Mutating a nanobody against a ribosomal subunit interface protein

The target was the ribosomal subunit interface protein from Bacteria division TA06, or possibly one domain of it, and the binder was a nanobody of 114 residues.

Target sequence: MKINITARHFDLTSALKEYIEETLTKLERFSNHLIEAHVILEKEGYRHIAEMVLHVNRSTLMAKEESDDMYMAADRAAEKLEKQIKRYEERLKDERHRAGSRNKETQGRR

Starting design: QVQLQESGGGLVQAGGSLRLSCAASGSISANSPMGWYRQAPGKQREFVAISYRTRTAYAGSVKGRFTISRDNAKNTVYLQMNSLEPEDTAVYYCNVDQDFREYWGQGTQVTVSA

Co-folded model of the target and the binder:
């Protein structure tokens, strides 16, 4: 998937960039429908905010977390996205089962 | 200010192992990520591994062969490099991200001969 990171009120370090990219890349093990992630990192004094918007095939998933540590905020946001990705994949699985049942109902295989 | 000193580089045959160390001077929070990057001749510096709290991440090219570990009491990060290949030849740099400031070591040369 494509990953875009925007940092507000601080300079994005090599460590933070690579950490976020690897963390989000690991989410691909739960779905092959991930298209693009937009990450907005914001520092407001000691408040660190990580917002992640993940575009998938037919939906957009979002998580926003805050911590006194930007790496922890990003971890928490990615953990929320993981749960949403798993739910999205379960819904797709259910849709495929219903589509297959309709095809059997026609019994027209010629 | 943080100063980083790498050690443990050298010449090794393909298939061999090396362990790099990076000692940091000054006070570093356990929450400050420490990591390794490398730069081969004619190439851009690339990510190798990072340690943050109980989490680690690796570049795909080294996953399964390299292991990062950290001793917060000594402010030291290690890179165990196994099954070395000639393509691993590079200067290896230690990095710390403390409060959005990057600190880099001077690097240690790793040379892997066929």
């Amino acid at each position: 998937m494509k990953i875009n990171i925007t940092a507000r009120h601080f300079d994005l370090t090599s460590a933070l960039k690579e950490y976020i990219e690897e963390t989000l890349t690991k989410l691909e093990r739960f779905s092959n429908h991930l298209i693009e992630a937009h990450v907005i990192l914001e520092k407001e004094g000691y408040r660190h905010i990580a917002e992640m918007v993940l575009h998938v095939n037919r939906s957009t998933l979002m998580a926003k977390e805050e911590s006194d540590d930007m790496y922890m905020a990003a971890d928490r946001a990615a953990e929320k996205l993981e749960k949403q990705i798993k739910r999205y994949e379960e819904r797709l699985k259910d849709e495929r089962h219903r589509a297959g049942s309709r095809n059997k109902e026609t019994q027209g295989r010629r | 200010q943080v100063q980083l000193q790498e050690s443990g580089g050298g010449l090794v045959q393909a298939g061999g192992s090396l362990r790099l160390s990076c000692a940091a001077s000054g006070s570093i929070s356990a929450n400050s990520p420490m990591g390794w990057y490398r730069q081969a001749p004619g190439k851009q510096r690339e990510f190798v591994a990072i340690s943050y709290r109980t989490r680690t991440a690796y570049a795909g090219s080294v996953k399964g062969r390299f292991t990062i570990s950290r001793d917060n009491a000594k402010n030291t990060v290690y890179l165990q490099m196994n099954s070395l290949e000639p393509e691993d030849t590079a200067v290896y740099y230690c990095n710390v991200d403390q409060d959005f400031r990057e600190y880099w070591g001077q690097g240690t040369q790793v040379t892997v001969s066929a």

All structures and binding effects described here were predicted by computer, and none was measured at the bench. Residues are numbered sequentially along each chain, not by an antibody scheme.

The starting design sat against a mostly helical face of the target. From the binder's CDR2 loop, Ile50 and Tyr52 lay against target Tyr19, while Arg53 paired with target Asp69 and Arg55 with target Asp75 and Glu79. Pro33 in CDR1 rested on target Tyr71. From CDR3, Asp97 and Glu102 made hydrogen bonds around target Thr13 and Ser14, and Phe100 reached a patch including target Phe10 and Met70. The binder's framework contributed Tyr37 and Phe47. Each mutant was made from the best design so far, called the incumbent, and compared with it.

1. The mutations R55K and Y58N, both in CDR2, had a positive predicted effect. Lys55 kept the positive charge and the salt bridges that arginine had made with target Asp75 and Glu79, while position 58 only grazed target Glu22 before and after. Binder Glu102 traded a hydrogen bond to target Ser14 for one to the Ala15 backbone. These small shifts did not explain the gain or show which mutation mattered. The double mutant became the incumbent.

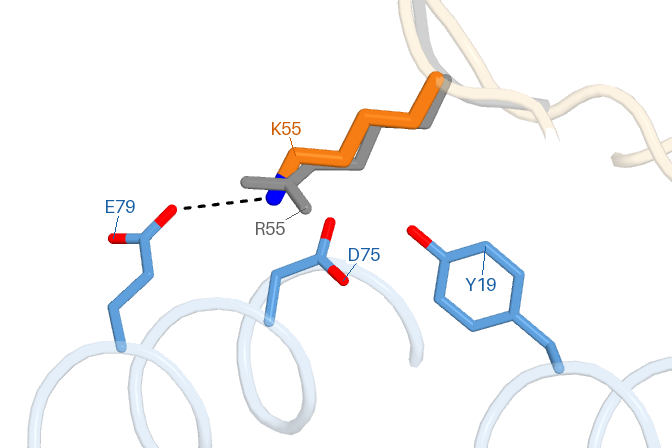
R55K beside target Tyr19, Asp75 and Glu79, with the old side chain in gray, the new one in orange and target residues in blue. The close-ups each come from a single predicted structure, whose polar contacts are dashed; the text counts only contacts that most of the models share.

2. A57P, in CDR2, was expected to help. Alanine had touched target Glu22, and proline reached Tyr19 as well, so its ring may have offered useful nonpolar surface to that aromatic side chain. Binder Trp104 came against target Ser14 and binder Glu102 reversed its earlier trade, although binder Thr56 lost a backbone hydrogen bond to target Lys26. Pro57 was carried forward.

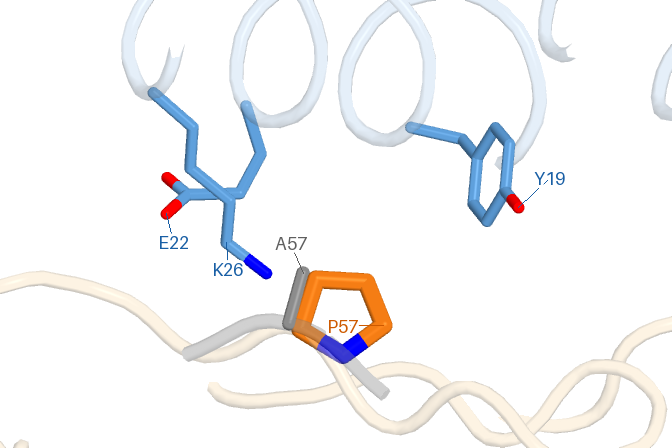
A57P with target Tyr19, Glu22 and Lys26.

3. For R101T, in CDR3, the predicted effect was neutral. Arginine had only brushed target Thr13, and threonine made no lasting contact. A side chain so marginal to the interface could apparently lose its length and charge at little cost. The incumbent stayed.

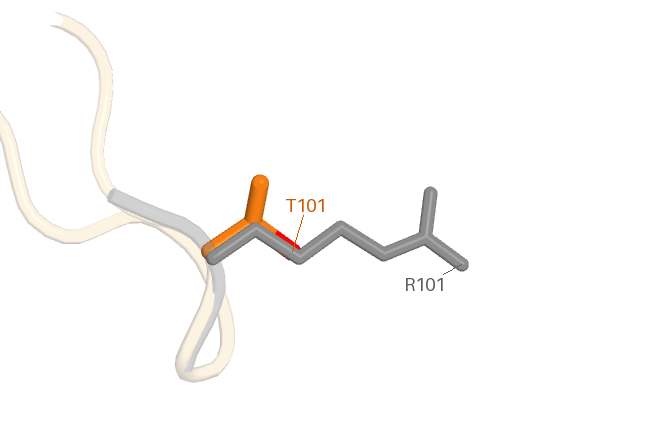
R101T, with no target residue near enough to be drawn.

4. Combining P33A with the reversion N58Y left the prediction about where it was. In CDR1, Ala33 rested on target Tyr71 as proline had, and position 58 still scarcely met target Glu22. Binder Lys55 shifted its packing from target Asp75 to Tyr19, and binder Tyr52 lost its hydrogen bond to the target Met72 backbone. Neither mutation was kept.

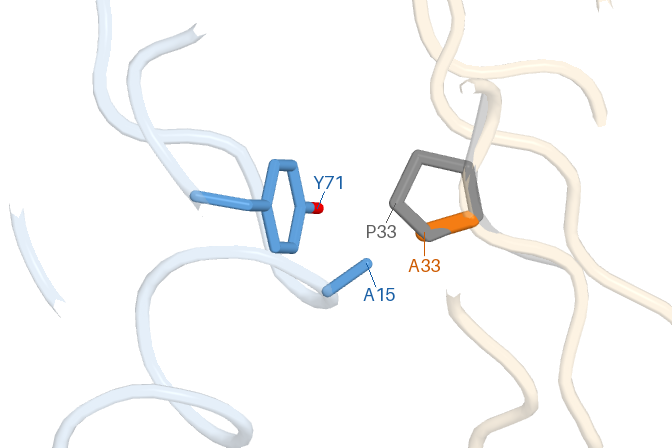
P33A next to target Ala15 and Tyr71.

5. Y52N with R101L was expected to hurt badly. Binder Tyr52 had packed against target Tyr19, Asp69 and Tyr71 while hydrogen bonding to Asp69 and the Met72 backbone. The much shorter asparagine hardly reached this surface, and binder Lys55 also lost its salt bridge to target Asp75. Position 101 remained peripheral. The contacts suggested that the missing tyrosine was the problem, but the two mutations were not separated, and both were discarded.

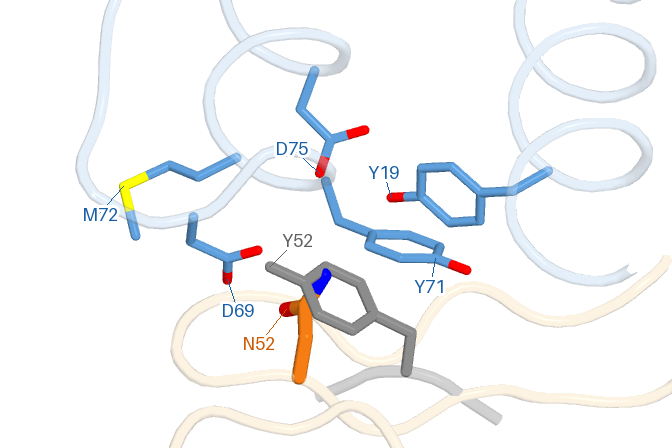
Y52N among target Tyr19, Asp69, Tyr71, Met72 and Asp75.

6. The predicted effect of K55L was strongly negative. Leucine still touched target Asp75 but could not form lysine's salt bridge. Its CDR2 neighbors loosened too, with Tyr52 losing target Tyr19 and the Met72 backbone, and Pro57 losing target Glu22. Since arginine and lysine had both paired with this acidic stretch of helix, positive charge was probably what it needed. Lys55 stayed.

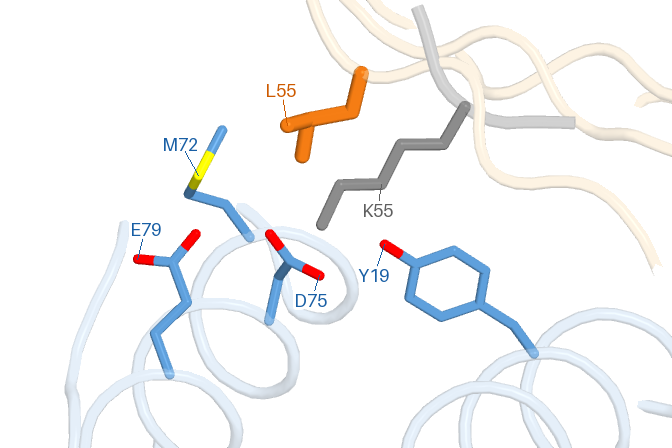
K55L facing target Tyr19, Met72, Asp75 and Glu79.

7. Together, R53K in CDR2 and D97E in CDR3 had a negative predicted effect. Lys53 preserved the salt bridge to target Asp69 and the packing against Met72, and Glu97 preserved the hydrogen bonds to target Thr13 and Tyr71. The only loss was the bond from binder Tyr52 to the target Met72 backbone, which mutant 4 had also lost without evident harm. The contacts therefore left the decline unexplained, and the pair was dropped.

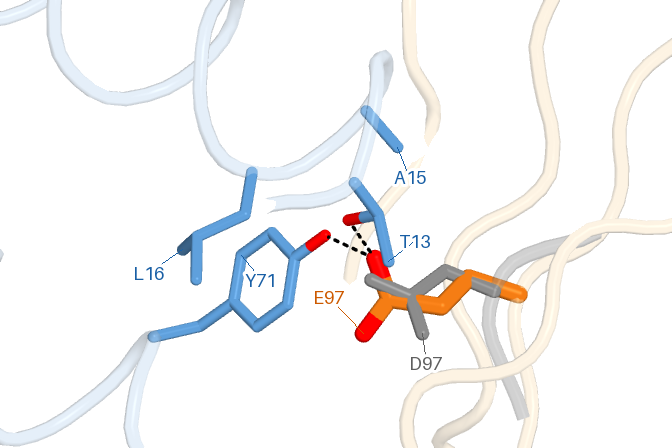
D97E with target Thr13, Ala15, Leu16 and Tyr71.

8. P57Y was expected neither to help nor to hurt. Tyrosine retained proline's contacts with target Tyr19 and Glu22, extended along the helix to Thr23 and Lys26, and hydrogen bonded to Thr23. Framework residues Tyr37 and Phe47 also gained contacts. A larger interface need not be a better one, and here the additions may have been offset by losing proline's rigidity. The incumbent kept Pro57.

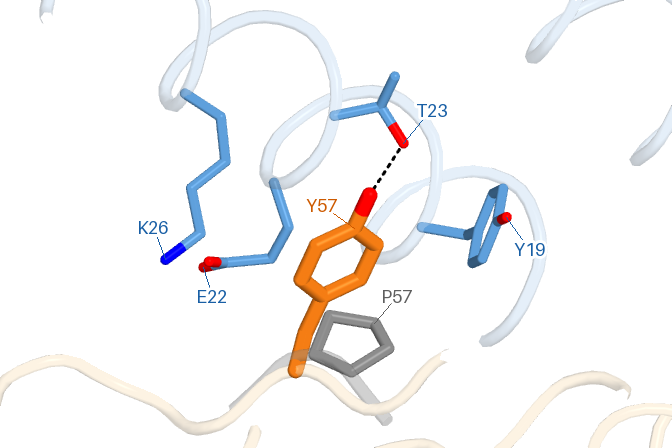
P57Y alongside target Tyr19, Glu22, Thr23 and Lys26.

9. R101N made no appreciable difference to the prediction. Asparagine, like threonine earlier, gave up arginine's faint touch on target Thr13 and found no stable partner. This strengthened the inference that position 101 contributed little to the interface. The mutation was not adopted.

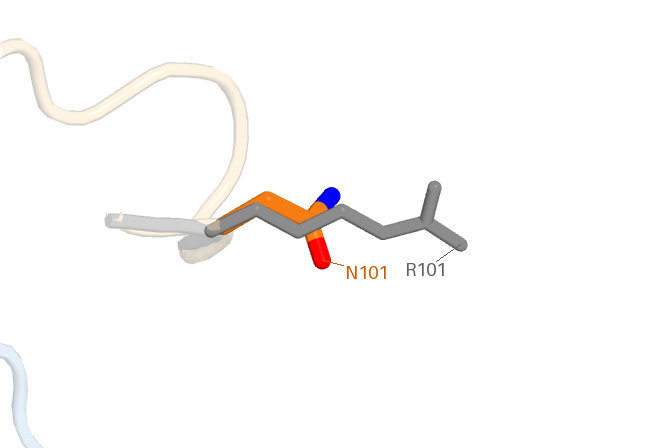
R101N, with no target residue within drawing distance.

10. F100L, in CDR3, had a positive predicted effect. Leucine held on to target Phe10, Lys43 and Met70 but gave up phenylalanine's contacts with Leu16 and His48. Next door, binder Asp99 gained a salt bridge to target Lys43 and a hydrogen bond to His48, and farther away binder Phe47 met target Glu22. The smaller side chain plausibly satisfied the hydrophobic patch while leaving its neighbor room to pair. This mutant became the incumbent.

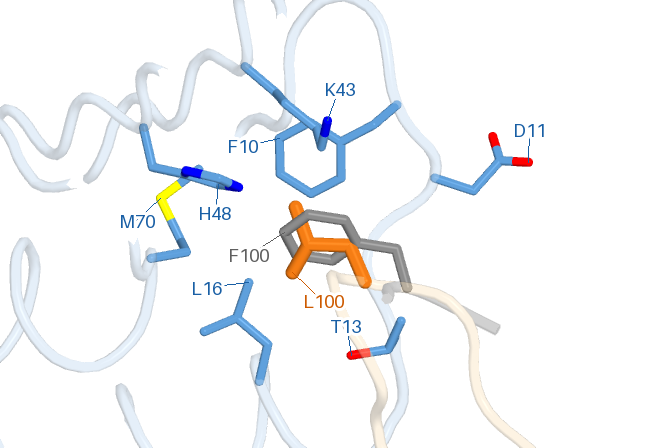
F100L amid target Phe10, Leu16, Lys43, His48 and Met70.

11. I50Y was expected to hurt a great deal. Isoleucine, in CDR2, had fitted against target Ala15 and Tyr19. Tyrosine kept only Tyr19, and binder Pro57 lost its own contact with that residue. The space against the helix probably suited a compact hydrophobic group better than a long ring with a polar tip. Ile50 was retained.

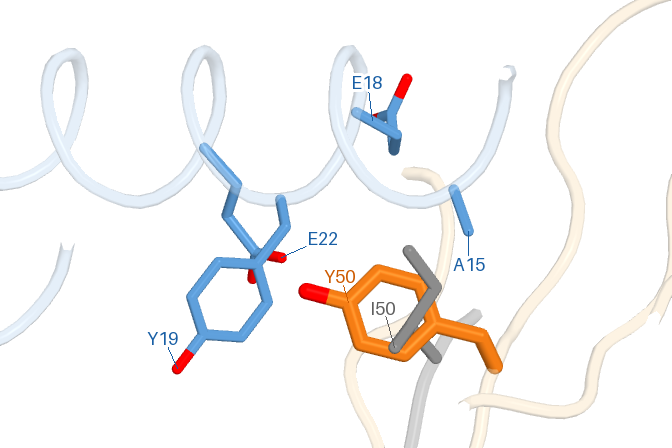
I50Y against target Ala15, Glu18, Tyr19 and Glu22.

12. For the CDR2 pair Y52W and P57V, the predicted effect was negative. Tryptophan packed broadly on target Tyr19, Tyr71, Met72 and Asp75, but lacked tyrosine's hydrogen bonds to Asp69 and the Met72 backbone. Valine touched the same residues as proline, and binder Asp99 lost its salt bridge to target Lys43. Losing the tyrosine hydroxyl was a plausible cause, though valine's part could not be excluded. The incumbent stood.

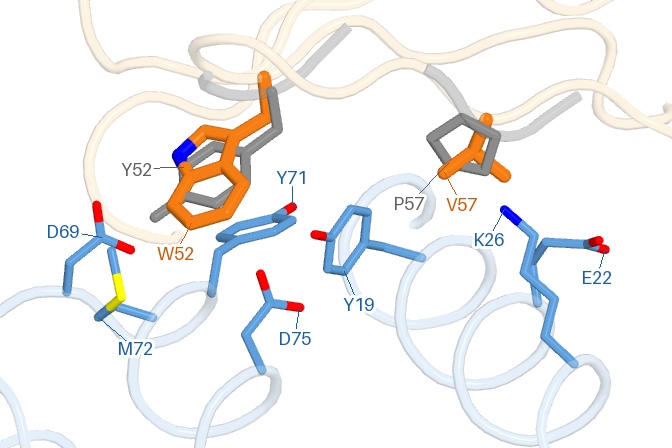
Y52W and P57V with target Tyr19, Glu22, Asp69, Tyr71, Met72 and Asp75.

13. With L100V, the prediction was essentially unchanged. Valine met target Phe10, Lys43 and Met70 just as leucine had, and nothing shifted elsewhere. The patch seemed to accept either branched aliphatic side chain, and Leu100 remained.

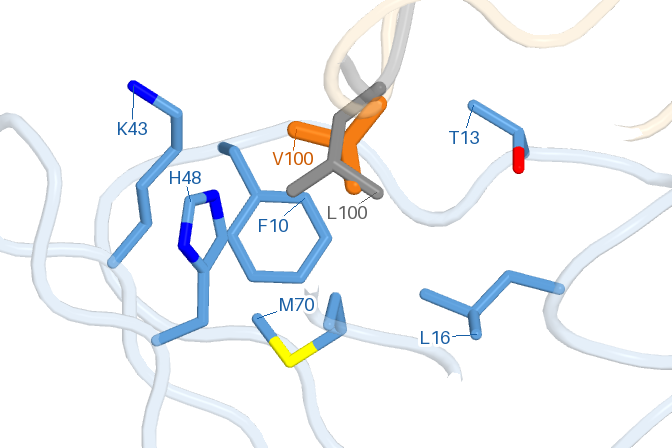
L100V near target Phe10, Lys43 and Met70.

14. E102R, in CDR3, had a large negative predicted effect. Glutamate had lain against target Thr13 and hydrogen bonded to both the side chain and backbone of Ser14. The mutant could not be placed reliably on the target, so its contacts were unknown. Target Ser14 began a helix, where exposed backbone amides generally welcome a negative charge, and reversing that charge likely spoiled the match. The mutation was rejected.

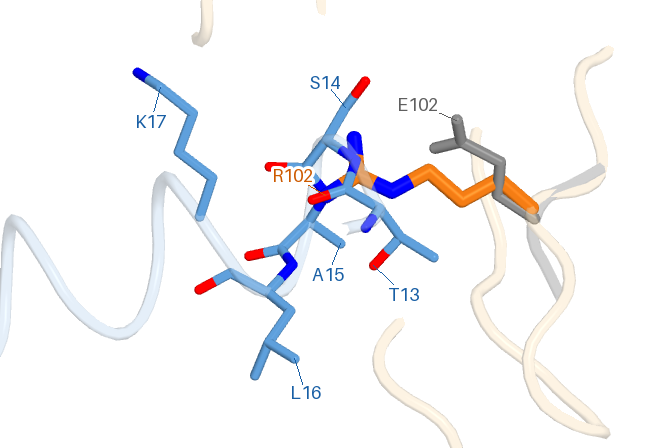
E102R laid onto the incumbent's pose, by target Thr13, Ser14, Ala15 and Lys17.

15. L100K was expected to hurt severely. Where leucine had packed against target Phe10, Lys43 and Met70, lysine merely skimmed Phe10 and Thr13. Binder Asp99 also lost its hydrogen bond to target His48. A charged amine was presumably ill suited to a greasy patch that already bordered a target lysine. Leucine was kept.

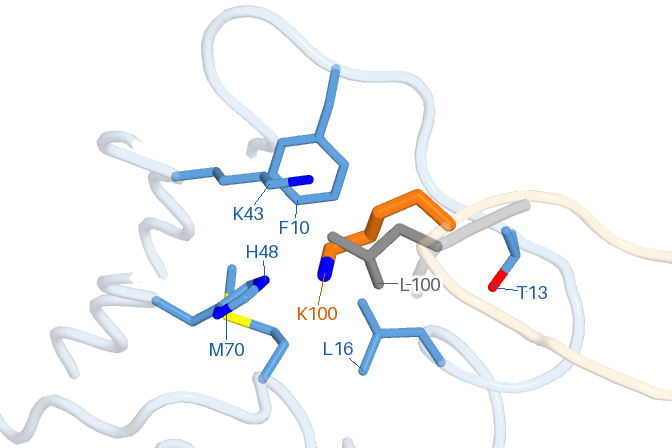
L100K with target Phe10, Thr13, Lys43, His48 and Met70.

16. The predicted effect of I50R was strongly negative. No trustworthy arrangement of the complex emerged, leaving nothing to compare with isoleucine's packing on target Ala15 and Tyr19. Taken with I50Y, the result suggested that this site tolerated longer, more polar side chains poorly. The incumbent was unchanged.

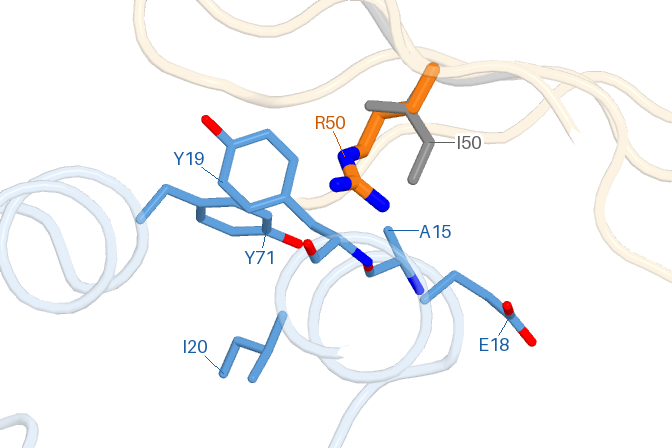
I50R superimposed on the incumbent's pose, near target Ala15, Glu18, Tyr19 and Tyr71.

17. E102I was expected to hurt. Isoleucine still touched target Thr13, but glutamate's hydrogen bonds to Ser14 were gone. Binder Asp99 also lost its links to target Lys43 and His48, and binder Trp104 left target Ser14. The penalty was smaller than for arginine, consistent with removing a favorable charge costing less than reversing it. Glu102 stayed.

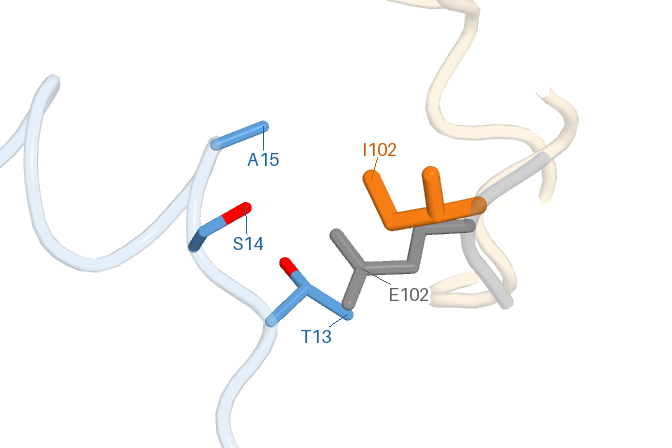
E102I beside target Thr13, Ser14 and Ala15.

The best design overall was mutant 10, which carried R55K, A57P, Y58N and F100L. It was predicted to be far better than the starting design, and its interface was modelled with confidence.

Final design: QVQLQESGGGLVQAGGSLRLSCAASGSISANSPMGWYRQAPGKQREFVAISYRTKTPNAGSVKGRFTISRDNAKNTVYLQMNSLEPEDTAVYYCNVDQDLREYWGQGTQVTVSA

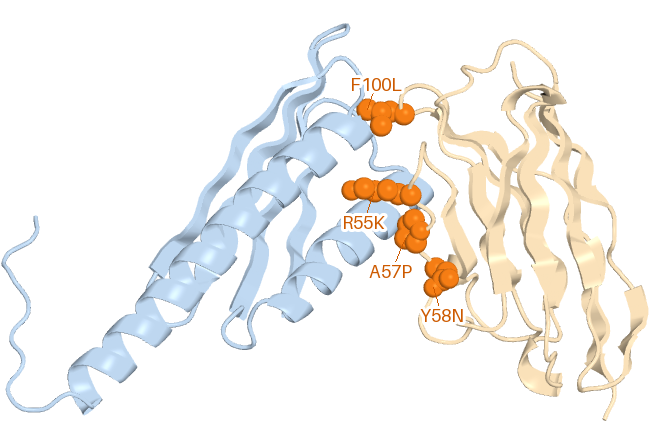
The whole final complex, with the target in pale blue, the binder in pale orange and the side chains that differ from the start as orange spheres.

In CDR2, the predictions favored a compact hydrophobic residue at position 50, against target Ala15 and Tyr19, and a positive charge at 55, facing target Asp75. Position 57 did better with proline or tyrosine, both of which reached target Tyr19, than with alanine. Binder Tyr52 supplied both packing and hydrogen bonds, Arg53 paired with target Asp69, and binder Asp97 bonded to target Thr13 and Tyr71. All three looked worth keeping, although they were changed only in double mutants.

In CDR3, the predictions favored leucine or valine at 100, against target Phe10 and Met70, with binder Asp99 free to reach target Lys43 and His48. They also favored glutamate at 102, where the target helix began at Ser14, whereas binder position 101 tolerated small polar replacements. The changes to avoid in the binder were a bulky or charged residue at 50, loss of the charge at 55, a positive charge at 100 or 102, and a nonpolar residue at 102.